# Mutating a nanobody against a Planctomycetota carbonic anhydrase

The starting design was a 122-residue nanobody directed at a carbonic anhydrase from Planctomycetota. All structures and binding effects here were computed, and however plausible, they remain predictions.

Target sequence: MTFCTAINCLDGRTQEPVVAYLKNHFKVKYVDMITEAGPVQYLADDPSGQIANSILERTELTIVRHNVVNVAIVAHYNCLGNPVCEKTQKRQLTHARDFLKKKFPKQNIQNFWVDSDWQLNIIE

Starting nanobody: QVQLVESGGGVVQAGGSLRLSCAASGSGFIFLKMAWYRQAPGNVRRLVAAIQYISGVTNYEDSVRGRFTISRDNAENTVSLQMNSLKPEDTAIYYCNVRPVNRSDEGLGQSWGQGTQVTVSS

Numbering runs sequentially along each chain, not by an antibody scheme. The binder's three CDR loops lay along a target helix. In CDR1, Leu32 rested against target Glu60, Leu61 and Val64, while Lys33 formed a salt bridge with target Glu57. CDR2 made backbone hydrogen bonds to target Glu60 and reached target Asn53, Lys103 and Phe104. CDR3 contacted target Glu57, Val64, Arg65 and Asn67.

Each trial mutated the best design so far, called the reference, and was compared with it.

## Trial 1: Q52T and I54Y

In this binder, Q52T with I54Y was predicted to reduce binding. In CDR2, Gln52 had touched target Glu57, and Ile54 had nestled against target Glu60 and Phe104. The variant could not be placed reliably. A tyrosine ring may have been too bulky there, but the mutations were not separated.

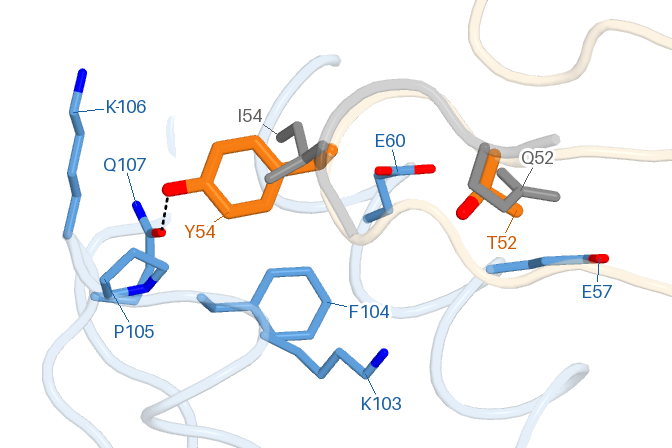
I54Y and Q52T near target Glu57, Glu60 and Phe104, with old side chains gray, new ones orange and target residues blue. These views use one predicted model apiece and draw its polar contacts as dashes; the text counts only contacts that most of the models share.

## Trial 2: L32W, Q52T and R103L

Against the reference, the L32W/Q52T/R103L variant won on predicted affinity. Trp32 kept leucine's contacts and extended to target Glu57, while Thr52 hydrogen-bonded to target Glu60. In CDR3, Leu103 traded arginine's hydrogen bonds to target Val64 and Asn67 for contact with target Arg65. Elsewhere, binder Thr58 gained a backbone hydrogen bond to target Asn53, while binder Asp105 lost its salt bridge to target Arg65 and binder Arg99 came near that like charge.

All three mutations were kept. Since Q52T appeared in both trials, I54Y became the likelier cause of the earlier loss.

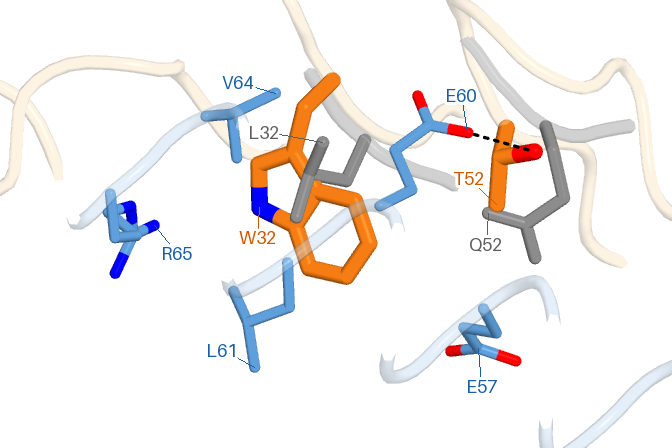
L32W and Q52T beside target Glu57, Glu60, Leu61 and Val64.

## Trial 3: S55D and V101D

Adding S55D and V101D was expected to make binding much weaker. Binder Ser55 had hydrogen-bonded to target Glu60 and Lys103, and the backbone of binder Val101 to target Arg65. No dependable binding position emerged. Aspartate at 55 may have been repelled by target Glu60.

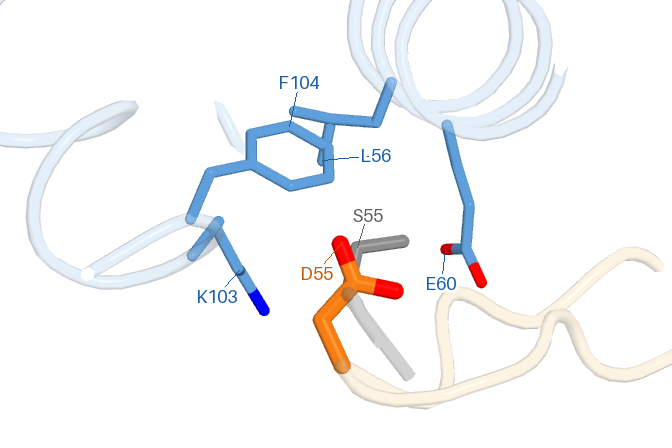
S55D laid onto the reference pose, near target Glu60, Lys103 and Phe104.

## Trial 4: I54V and S55D

The I54V/S55D variant was predicted to bind far less tightly than the reference, and its placement was uncertain. Valine shortened the side chain that had met target Phe104, and aspartate again put an acid where serine had bonded to target Glu60. The repeat cast suspicion on S55D without clearing I54V.

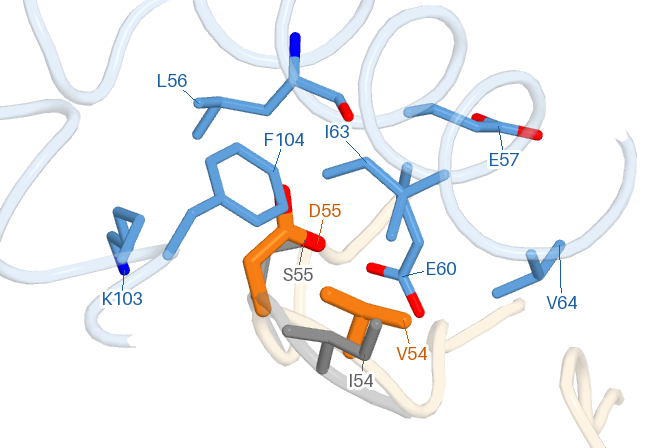
I54V and S55D laid onto the reference pose, near target Glu60 and Phe104.

## Trial 5: Y53S, S55G and T58N

The affinity of the Y53S/S55G/T58N variant was estimated to be far below the reference's. All three original CDR2 residues had made backbone hydrogen bonds, Tyr53 and Ser55 to target Glu60 and Thr58 to target Asn53. The model found no convincing complex. Backbone bonds depend on loop shape, which a flexible glycine may have loosened.

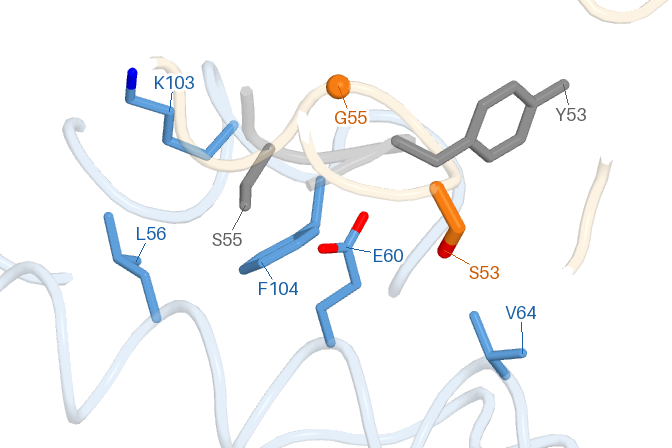
S55G and Y53S near target Leu56, Glu60 and Phe104.

## Trial 6: V57A and E106R

Together, V57A and E106R were predicted to boost binding greatly. In CDR2, Ala57 retained valine's contacts with target Asn53, Leu56 and Glu57, perhaps fitting the helix more comfortably. In CDR3, Glu106 had formed a salt bridge with target Arg65, whereas Arg106 found no lasting partner. Binder Arg99 also no longer sat near target Arg65, possibly easing repulsion. These contacts did not fully explain so large a gain. Both mutations were carried forward.

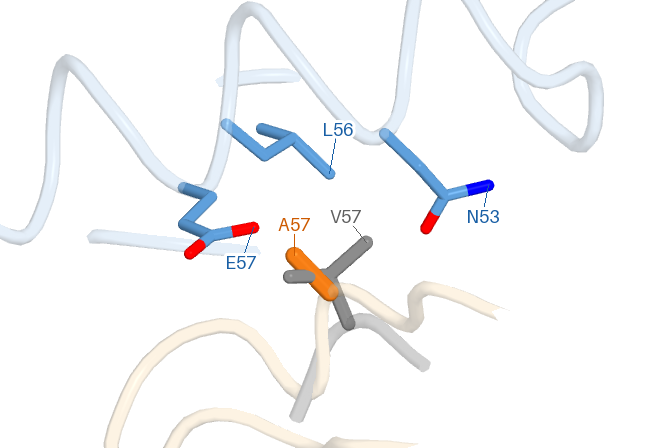
V57A against target Asn53, Leu56 and Glu57.

## Trial 7: S55V and N102K

The S55V/N102K variant lost heavily to the reference on predicted affinity and had no trustworthy pose. Binder Ser55 had been enclosed by target Leu56, Glu60, Lys103 and Phe104, where branched valine may not fit. Binder Asn102 had only grazed target Arg65, which a lysine could repel.

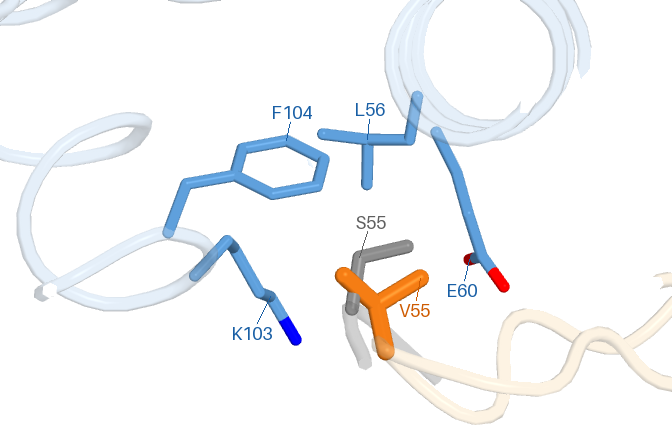
S55V amid target Leu56, Glu60, Lys103 and Phe104.

## Trial 8: S55G and T58K

Introducing S55G and T58K was expected to weaken binding sharply, and the arrangement was left unresolved. Glycine again removed the side chain that had filled the niche by target Phe104. Lysine replaced the threonine whose backbone had bonded to target Asn53. As in trial 5, both positions changed, so either could have been responsible.

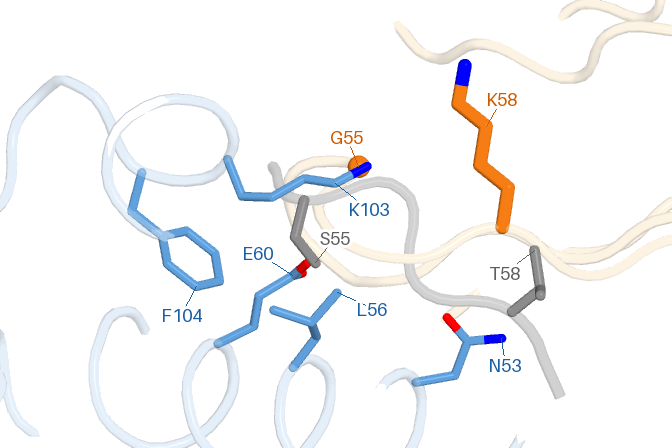
S55G and T58K near target Asn53, Glu60 and Phe104.

## Trial 9: F31I and K33R

The F31I/K33R variant was modelled as binding more tightly than the reference. In CDR1, neither Phe31 nor Ile31 touched the target consistently. Arg33 preserved lysine's salt bridge to target Glu57, and its flat guanidinium group may have paired better with the carboxylate. Binder Leu108 also came to rest against target Arg65. Both mutations stayed, their separate contributions unknown.

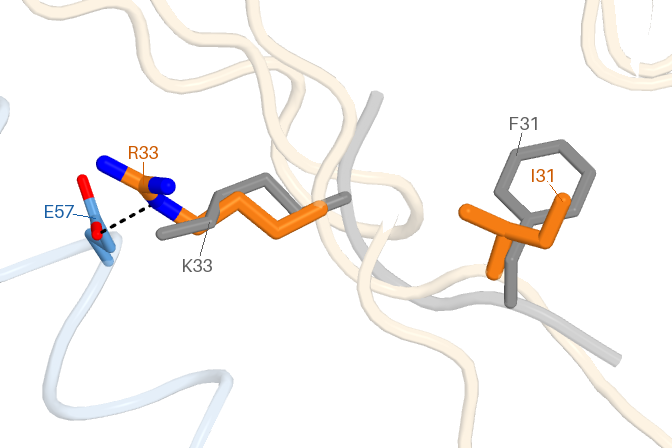
K33R and F31I, shown with target Glu57.

## Trial 10: T52S, I54A and N59G

The estimated affinity of the T52S/I54A/N59G variant fell far below the reference's, with no credible pose. Binder Thr52 and Ile54 had lain against target Glu57 and Phe104 respectively, and Asn59 had just brushed target Glu57. Trimming all three probably removed packing and loosened CDR2.

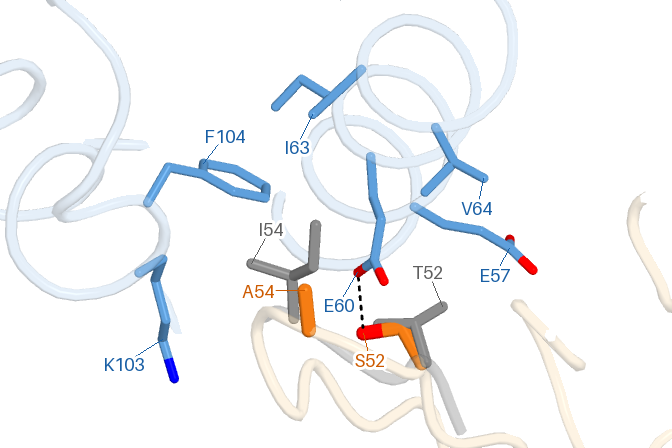
I54A and T52S near target Glu57, Glu60 and Phe104.

## Trial 11: T52K, I54R and T58S

In this binder, T52K, I54R and T58S were predicted to reduce binding severely, and the variant could not be positioned reliably. Positive charges might seem suited to target Glu57 and Glu60. However, these long side chains replaced compact, closely fitted CDR2 residues and may have lacked room. Serine also removed a methyl group from the residue bonded to target Asn53.

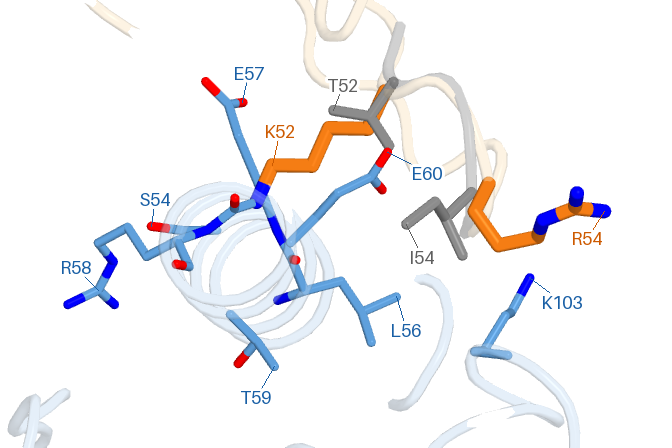
I54R and T52K laid onto the reference pose, near target Glu57 and Glu60.

## Trial 12: S55A, S104A and G107D

The S55A/S104A/G107D variant beat the reference on predicted affinity. Ala55 lost serine's side-chain hydrogen bond to target Glu60, but kept the backbone bonds and the snug fit against target Leu56, Lys103 and Phe104. The hydroxyl therefore seemed dispensable. Binder positions 104 and 107, in CDR3, made no persistent target contact before or after, so the contacts left the gain unexplained. All three mutations were retained.

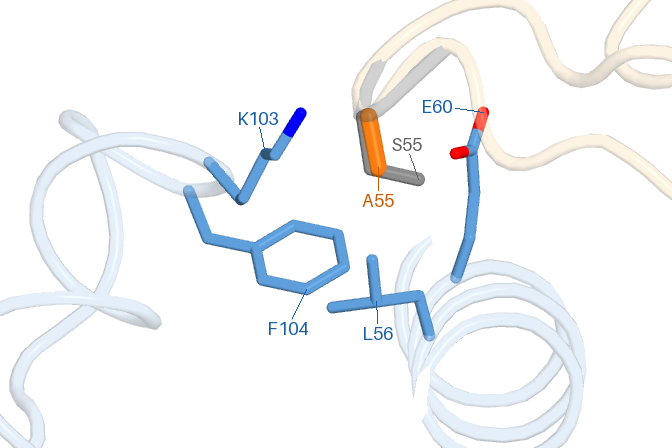
S55A amid target Leu56, Glu60, Lys103 and Phe104.

## Trial 13: Y53H and A57H

Adding Y53H and A57H was expected to make binding far weaker. His53 kept the backbone bond to target Glu60, and His57 gained a hydrogen bond to target Asn53 but lost touch with target Glu57. Although new contacts formed elsewhere, binder Thr52 left target Glu57, and binder Ala55 lost target Leu56 and its backbone bond to target Lys103. The larger side chain at 57 may have levered CDR2 out of place.

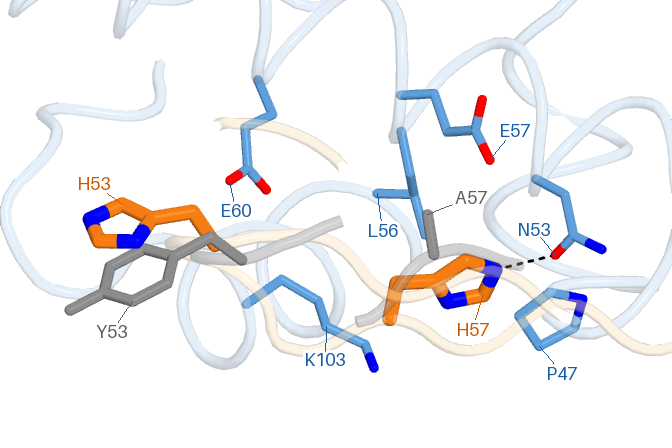
A57H and Y53H near target Asn53, Leu56, Glu57 and Glu60.

## Trial 14: G56H, A57R and R106M

The G56H/A57R/R106M variant was predicted to bind much less tightly than the reference, and no clear pose emerged. Binder Gly56 had skimmed target Glu60 and Ala57 had sat against the helix, so larger residues probably crowded CDR2. In the reference, binder Arg106 now hydrogen-bonded to target Asn67 and the backbone of target Val64, which methionine's side chain could not reproduce.

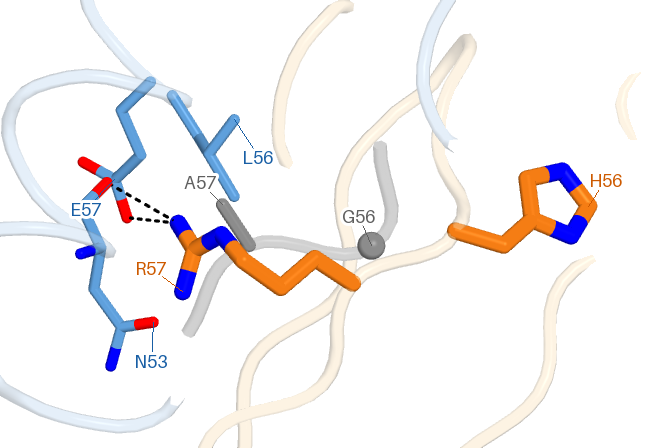
A57R and G56H near target Asn53, Leu56 and Glu57.

## Trial 15: W32R, R33F and L108W

The affinity of the W32R/R33F/L108W variant was estimated to be much lower than the reference's, and its placement was uncertain. Arg32 put a charge where tryptophan had covered hydrophobic target Leu61 and Val64, while Phe33 could not form the salt bridge to target Glu57. Trp108 added bulk where leucine had met target Arg65. Any of these could have contributed.

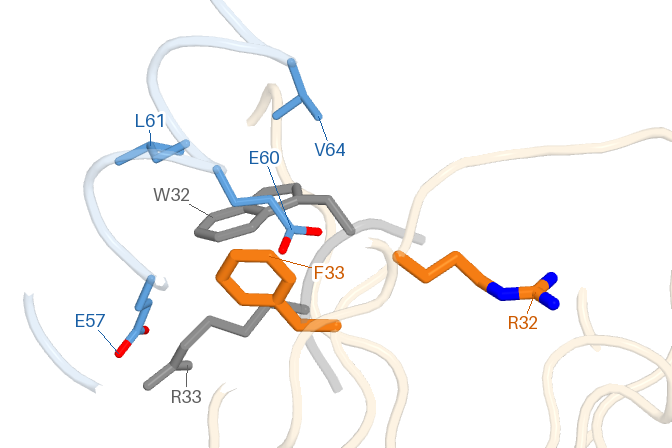
W32R and R33F near target Glu57, Leu61 and Val64.

## The final design

The best design came from trial 12 and carried F31I, L32W, K33R, Q52T, S55A, V57A, R103L, S104A, E106R and G107D. It had a confidently modelled interface and was predicted to bind far better than the start.

Final nanobody: QVQLVESGGGVVQAGGSLRLSCAASGSGFIIWRMAWYRQAPGNVRRLVAAITYIAGATNYEDSVRGRFTISRDNAENTVSLQMNSLKPEDTAIYYCNVRPVNLADRDLGQSWGQGTQVTVSS

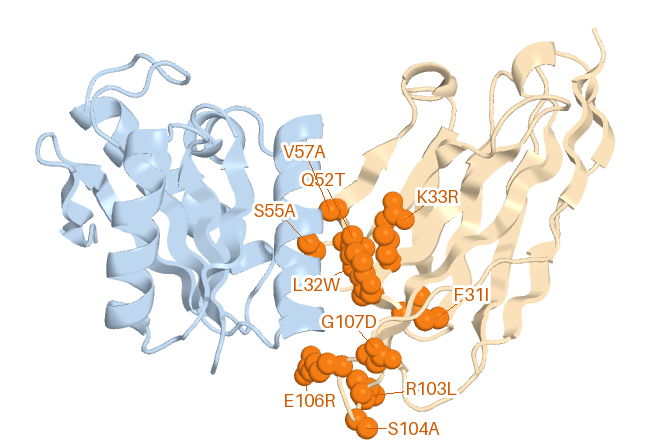
The final complex, with the target pale blue, the binder pale orange and side chains that differ from the start as orange spheres.

## What this target wants

Because mutations always came in groups, these preferences are inferences. In CDR1, the predictions favored a large hydrophobic residue at 32 over target Leu61 and Val64, and a positive one at 33 facing target Glu57. In CDR3, they favored Val101 against target Val64, Arg106 reaching target Asn67, and Leu108 against target Arg65.

CDR2 carried most of the hydrogen bonds, largely through its backbone, to target Asn53, Glu60 and Lys103. The predictions favored threonine at 52 and 58, tyrosine at 53, isoleucine at 54 beside target Phe104, and small side chains at 55 and 57, with alanine at both in the best design. They argued against replacing Ile54, putting glycine, valine or aspartate at 55, or forcing long or bulky side chains into this closely fitted loop.